# Mutating a nanobody against a phage head closure protein

The nanobody covers a surface made of a strand and its adjoining loop, together with a second loop that runs into a short helix. This surface mixes charged side chains with exposed hydrophobic ones, and it belongs to a phage head closure protein from Jeotgalibaca porci.

Target sequence: MALKFKIPIRIEKINRRTEDWEPYIDQLRANINKKRTDNEYLDAGAVQTRRTLVFEVRYQPLLNEISHEAQLFRIMYDGGEYQIVDYDDFQERHKVVKLLGVHV

Starting nanobody: QVKLQQSGGGLVQPGGSLRLSCAASESLANFEQLGWYRQAPGNQRELVATIQRSGTTYYADSVKGRFTISRDNAKNTVYLQMNNLEPGDTAVYYCNLFDDGDDGDFADYWGQGTQVTVSS

In silico complex, binder last:
């Protein structure tokens, strides 16, 4: 059995009334992959990229809220903040969910 | 194997209260997330409330302000206090103990279900 979901992350949700980030999922284990962008960069040698990671996690019902309002959620990982920009539950099988996070 | 024993359901009038209990055969500290779900006939099971090891709670919008999840770690028991019950709360309620461990350490235990019926 492969050790797929090992890395602890946290998910926070912004409280729209207070504009504070609040805990949403305190501990969630992920498999994390770097996502390569296809965008080209200027030939002047200035390159600006945002680090984008794919966080693969086991499905749980608390993740469903993210599928509809991903912009309200962020991933906290390794001291970094990652804005969730995509949610993918392959064919809605409720097994593994991919969260696309962009470093802020 | 973890055994979960649910109790506390029943028939109640609108506006009434019930407290559901879910007693576990081992320490609740072994689980990251404890929760209550419900399923009415013809519907998919839906989240009602969760409490995490840290004490963080979450409630479905339909029950906020009326339901309270809590735990007693000494008794290994999770509770759902349900106040001001409405007919729309009628369902079979399930407790769940969840731990998102490494592959092979994953835990997802469900209670047997308890019927809650709210009718005039």
């Amino acid at each position: 059995m492969a050790l797929k979901f090992k890395i602890p992350i946290r998910i926070e949700k912004i409280n729209r009334r207070t504009e504070d980030w609040e805990p949403y999922i305190d501990q969630l284990r992920a498999n994390i992959n770097k996502k390569r962008t296809d965008n080209e960069y200027l030939d002047a040698g200035a390159v600006q990229t945002r680090r984008t990671l794919v966080f693969e996690v086991r499905y749980q019902p608390l993740l469903n809220e993210i599928s509809h309002e991903a912009q309200l959620f962020r991933i906290m990982y390794d001291g970094g903040e990652y804005q969730i920009v995509d949610y993918d539950d392959f064919q809605e099988r409720h097994k593994v969910v991919k969260l696309l996070g962009v470093h802020v | 194997q973890v055994k979960l024993q649910q109790s506390g359901g029943g028939l109640v009038q609108p506006g009434g209260s019930l407290r559901l209990s879910c007693a576990a055969s081992e320490s609740l500290a072994n689980f990251e997330q404890l929760g209550w779900y419900r399923q009415a006939p013809g519907n998919q099971r839906e989240l009602v409330a969760t409490i995490q090891r840290s004490g963080t709670t979450y409630y479905a919008d339909s029950v906020k302000g009326r339901f309270t999840i809590s735990r007693d770690n000494a008794k290994n028991t999770v509770y759902l206090q349900m106040n001001n019950l409405e007919p729309g709360d009628t369902a079979v309620y399930y407790c769940n103990l969840f731990d998102d461990g490494d592959d092979g350490d994953f835990a997802d235990y469900w209670g047997q279900g308890t019927q809650v019926t709210v009718s005039s």

Every structure and binding effect here is a computed prediction, and none has been measured. Residues are numbered sequentially along each chain, not by an antibody scheme. Each step mutates the template, meaning the best nanobody so far.

## 1. Q33E, T56N, Y58V and F106S

Q33 in CDR1 hydrogen-bonds to target Q60. In CDR2, T56 contacts target P23 and D26, and Y58 lies against target Y24 and L62. F106 in CDR3 rests on target R58.

The set is a large predicted loss for binding. No reliable pose emerges. Losing two aromatic rings may matter, but no single mutation can be blamed.

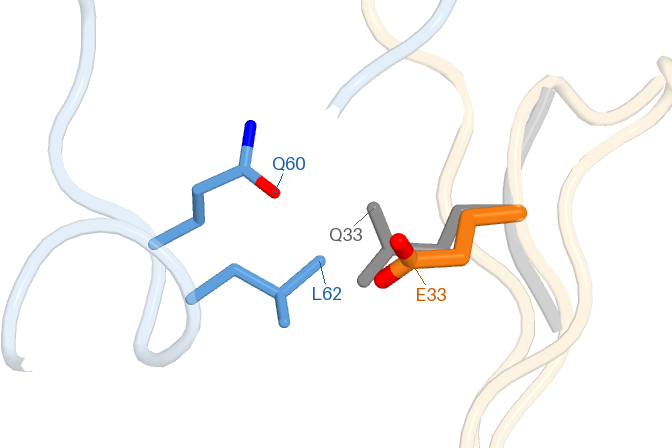
Q33E on the template's pose near target Q60 and L62, with the old side chain gray, the new one orange and target residues blue. Only one of the repeated predictions is pictured each time, with dashes for its possible hydrogen bonds; the text follows the consensus of the predictions, so the two can differ.

## 2. D100G and D102Y

These CDR3 aspartates form salt bridges, D100 with target R58 and D102 with target R29. D100 also hydrogen-bonds to R29.

Binding is expected to stay level with the template, which is kept. G100 only brushes target R58, and Y102 grazes target L3, so the exposed salt bridges probably contribute little.

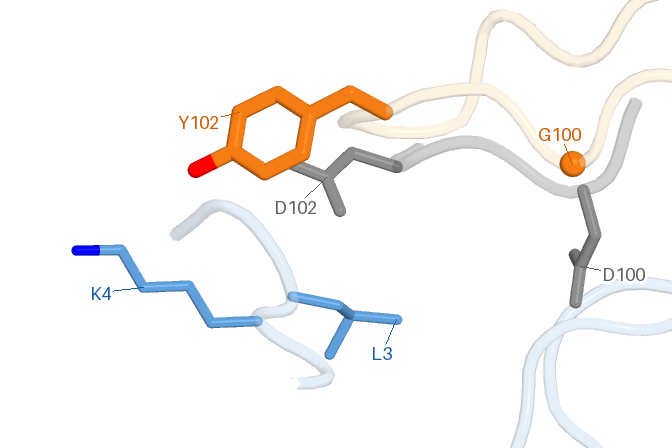
D100G and D102Y with target L3 and K4.

## 3. D100Y and G104M

D100 again gives up target R29 and R58, while G104, further along CDR3, has no lasting contact.

This variant seems, in the model, to bind far more strongly, and it becomes the template. Y100 packs against target R58 and hydrogen-bonds to Q60, and M104 settles among target F5, R58 and K95. The pose shifts, bringing binder F98 onto target P61 and binder D105 into a salt bridge with target K95. Arginine and lysine offer long nonpolar stems, and covering them plausibly helps, though the two mutations share the credit.

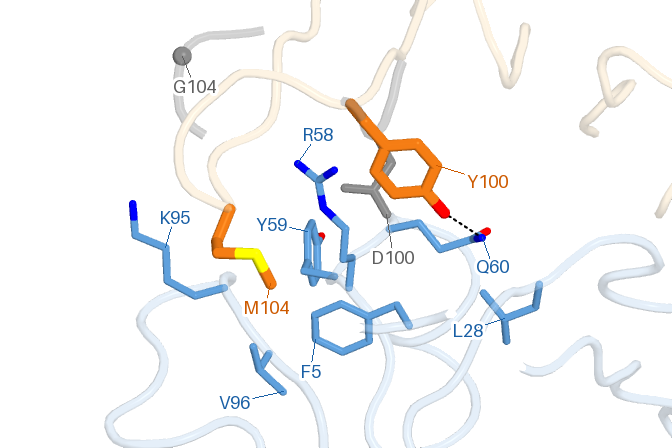
D100Y and G104M with target F5, R58, Q60 and K95.

## 4. S54G, T56K, Y58V and Y100N

S54 and T56 hydrogen-bond to target D26. Y58 now contacts target K13 and Y24, and Y100 covers target R58.

Together these are a heavy predicted loss, and the model cannot place the binder with confidence. Stripping contacts from CDR2 and CDR3 at once may leave too little to hold it.

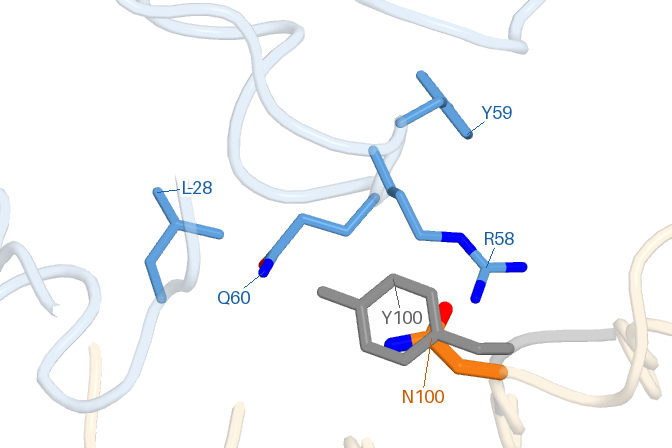
Y100N on the template's pose near target R58, Y59 and Q60.

## 5. Y58K, Y100W, D105F and F106I

Y58 sits by target K13 and Y24, and Y100 by target R58 and Q60. D105 pairs with target K95, and F106 lies on target Y59 and H94.

Binding is expected to fall sharply, and again there is no dependable pose. A lysine beside target K13 and a missing salt bridge are both plausible causes.

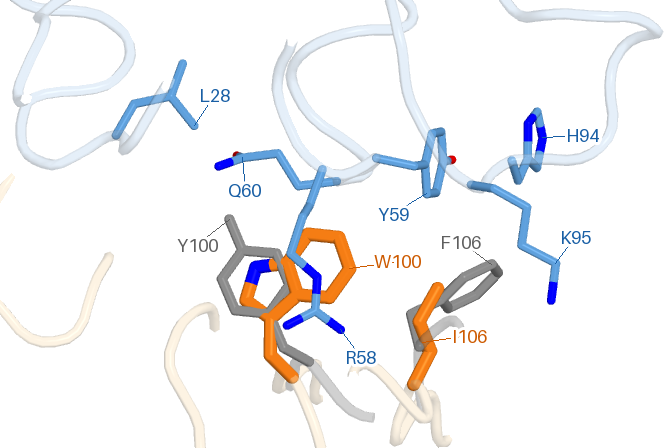
Y100W and F106I on the template's pose near target R58, Y59, Q60 and H94.

## 6. T56L

T56 packs against target D26 and hydrogen-bonds to it.

The variant appears to bind more strongly in the prediction and becomes the template. L56 gives up the hydrogen bond but reaches target P23 as well as D26. Nonpolar coverage of this strand is apparently worth more than one exposed polar contact.

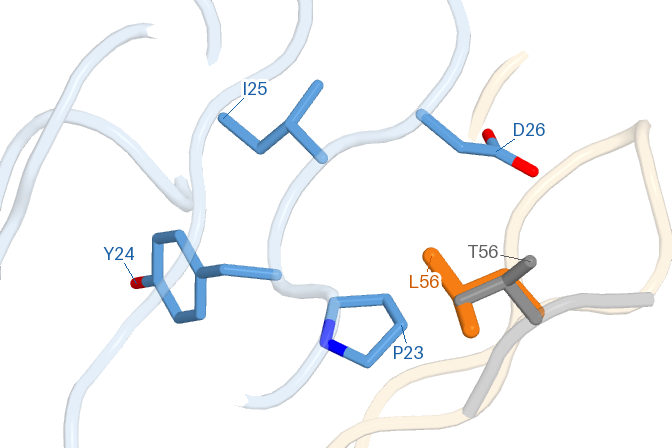
T56L beside target P23 through D26.

## 7. Y100D and M104G

These restore the starting residues where Y100 contacts target R58 and Q60, and M104 contacts target F5, R58 and K95.

The reversal is a large predicted loss. D100 returns to the backbone of target R29, and binder D102 regains its salt bridge there, but G104 merely grazes target L3. The recovered polar contacts evidently cannot replace the packing.

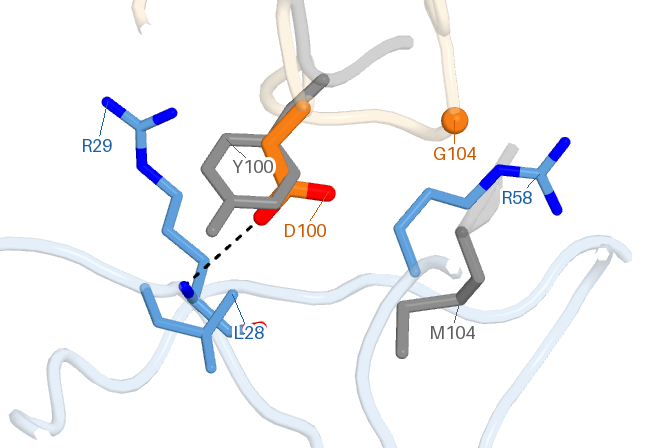
Y100D and M104G with target L28, R29 and R58.

## 8. T50L, S54T, F98G and G101P

T50 touches target L62, and S54 hydrogen-bonds to target D26. F98 spans target Y59 through P61, and the backbone of G101 bonds to target R58.

Binding is expected to drop well below the template's. The pose shifts, and although L50 and T54 keep their partners, G98 loses its contacts and P101 hardly reaches target R58. The missing ring and the stiffened backbone make CDR3 the likelier cause.

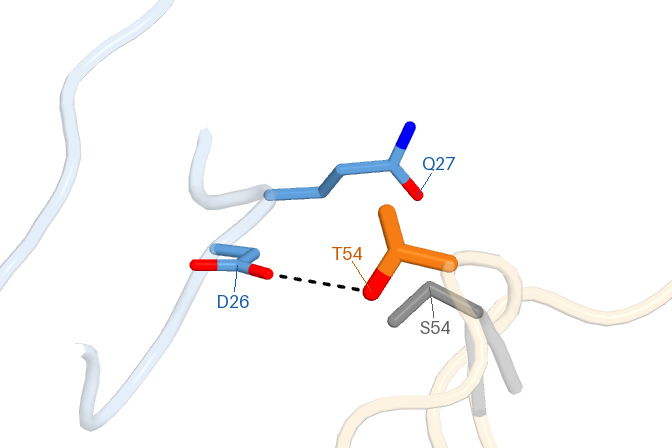
S54T beside target D26 and Q27.

## 9. Q33V, L56T, M104G and F106Y

Q33 contacts target Q60 and L62, and L56 target P23 and D26. M104 covers target F5, R58 and K95, and F106 target Y59 and H94.

The modelled variant seems to bind less strongly. Y106 preserves the packing and T56 bonds to target D26 again, but V33 and G104 barely reach the target. Reduced nonpolar contact at positions 56 and 104 is a reasonable explanation.

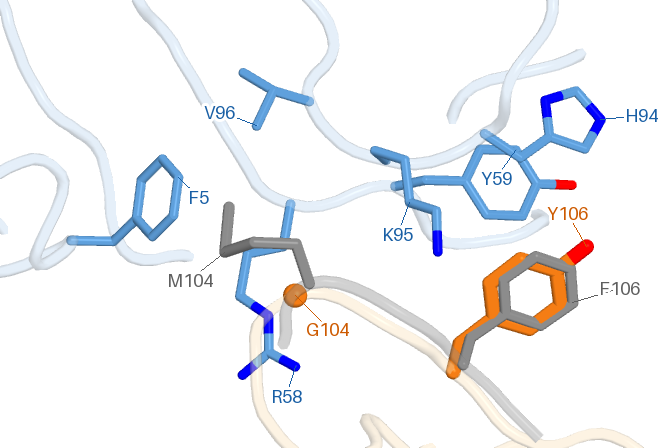
M104G and F106Y with target F5, R58, Y59, H94 and K95.

## 10. L28I, N30S, Q33V and D108E

Only Q33 has steady partners, target Q60 and L62. L28 and N30 in CDR1 and D108 in CDR3 have none.

The combination is a predicted gain, and all four mutations enter the template. V33 now packs on target P61 and L62, E108 just brushes P61, and I28 and S30 stay clear. Valine suits this hydrophobic spot, but it is not isolated here and fitted loosely in step 9, so its surroundings probably matter.

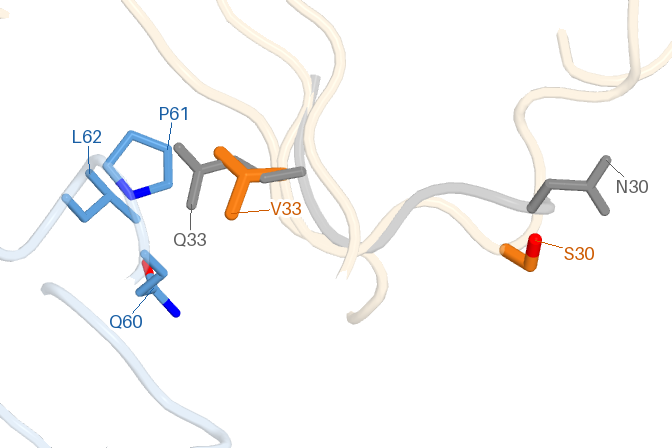
Q33V and N30S with target Q60, P61 and L62.

## 11. Y100W

Y100 lies against target R58 and Q60.

Binding is expected to hold level, so tyrosine stays. W100 keeps both contacts and adds a hydrogen bond to the backbone of target Y59, while binder M104 loses touch with target V96. Either ring seems adequate.

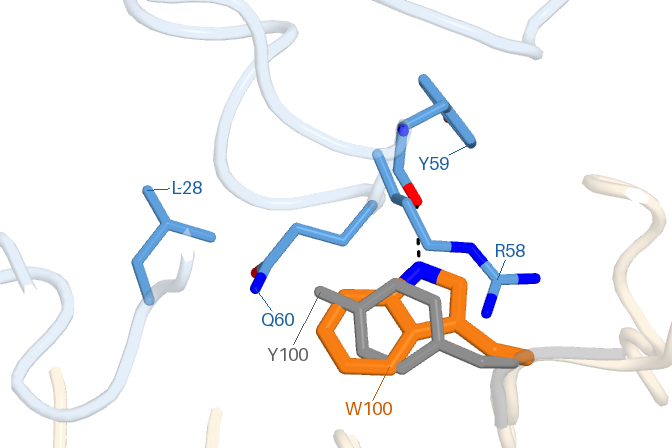
Y100W with target R58, Y59 and Q60.

## 12. L56N

L56 now runs along target P23, Y24, I25 and D26.

The prediction suggests weaker binding than the template's. N56 touches only target D26. Asparagine is close to leucine in size, so its polarity is the likely drawback.

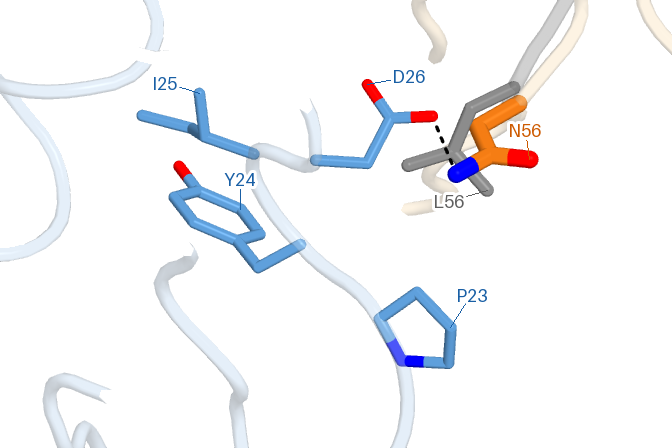
L56N beside target P23 through D26.

## 13. Q52S

Q52 in CDR2 hydrogen-bonds to the backbone of target Y24 and packs on target L62.

This single mutation is a large predicted loss. The nanobody adopts a different pose, with S52 faintly touching target V85 and D86. Serine is presumably too short to bridge the strand and helix as glutamine does.

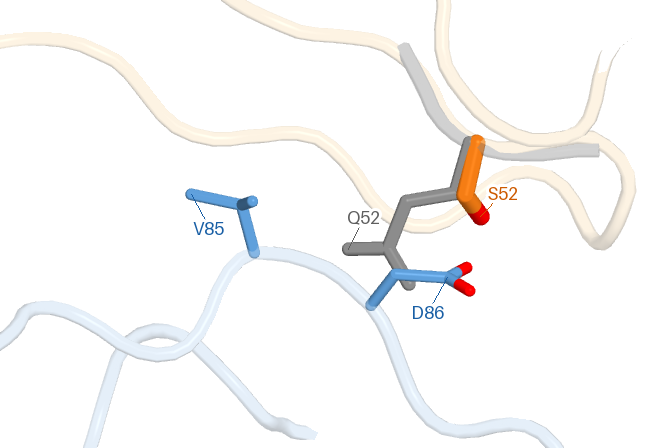
Q52S in the variant's pose, near target V85 and D86.

## 14. E32D, L56F, G101L and D105Y

E32 in CDR1 grazes target Q27, and L56 covers target P23 through D26. G101 and D105 make backbone hydrogen bonds to target R58, and D105 also pairs with target K95.

Binding is expected to decrease greatly. F56 keeps most of leucine's contacts, but D32 and L101 have no steady partners and Y105 loses the salt bridge. Binder Q52 also lets go of target Y24 and L62. The damage looks distributed across the interface.

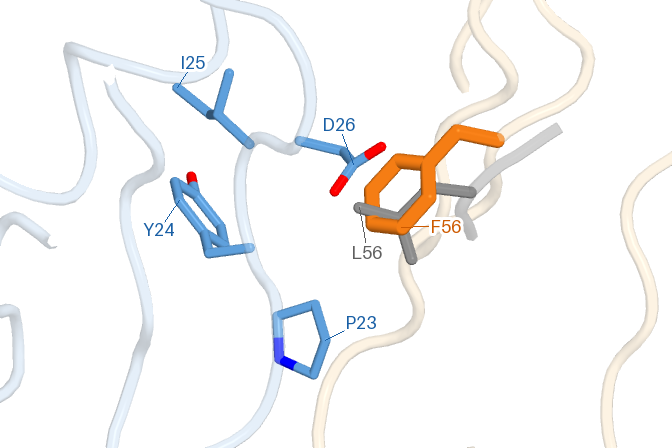
L56F beside target P23, Y24 and D26.

## 15. E108L

E108 makes only glancing contact with target P61.

The variant seems to bind about as strongly in the model, and the template is unchanged. L108 has no steady contact, as suits a peripheral position.

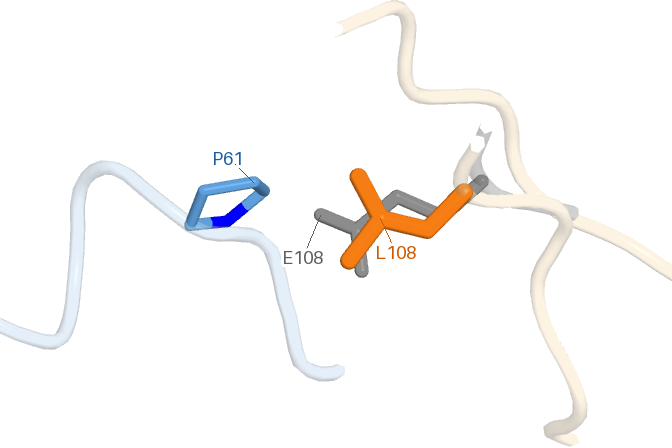
E108L near target P61.

## 16. T50I

T50 in CDR2 packs against target L62.

The mutation is a predicted loss. I50 still touches target L62, but binder V33 no longer does. The larger side chain may crowd its neighbour off a shared contact.

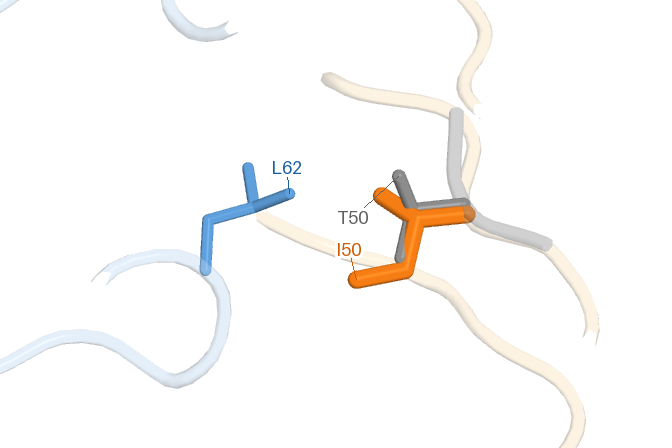
T50I beside target L62.

## 17. L56T and M104L

L56 covers target P23 through D26, and M104 sits among target F5, R58, K95 and V96.

Binding is expected to match the template's, and neither mutation is kept. T56 retreats to target D26, while L104 retains all of methionine's partners and adds target M1. Given step 6, leucine at 104 may offset a loss at 56, but it is never tested alone.

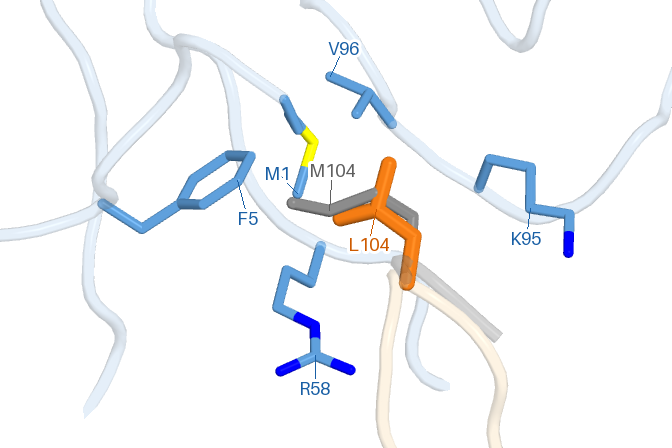
M104L with target M1, F5, R58, K95 and V96.

## What the target wants

The best design is the template from step 10, carrying L28I, N30S, Q33V, T56L, D100Y, G104M and D108E. Its modelled interface is confident, and it is predicted to bind far more strongly than the starting nanobody.

Final nanobody: QVKLQQSGGGLVQPGGSLRLSCAASESIASFEVLGWYRQAPGNQRELVATIQRSGLTYYADSVKGRFTISRDNAKNTVYLQMNNLEPGDTAVYYCNLFDYGDDMDFAEYWGQGTQVTVSS

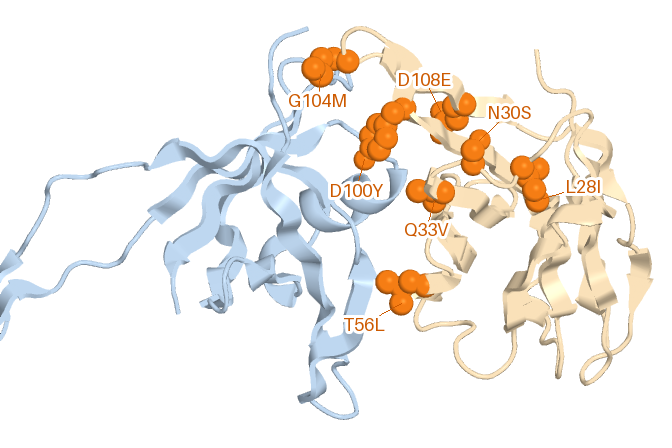
The final complex, with the target pale blue, the binder pale orange and the mutated side chains as orange spheres.

The predictions favor a CDR3 that packs around target R58, with an aromatic ring at 100 and methionine or perhaps leucine at 104. F98 and F106 flank target Y59, G101 bonds to R58 through its backbone, and D105 pairs with target K95. These four look worth keeping, though they are only ever mutated in groups.

In CDR2, the predictions favor leucine at 56 along the target strand and glutamine at 52 reaching from the backbone of target Y24 to L62. S54 and Y58 supply hydrogen bonds to target D26 and K13. Around target L62, the compact pair of V33 and T50 does well, while position 108 appears tolerant.

The predictions argue against shortening Q52, enlarging T50, placing asparagine at 56, or trading the packing at 100 and 104 for salt bridges.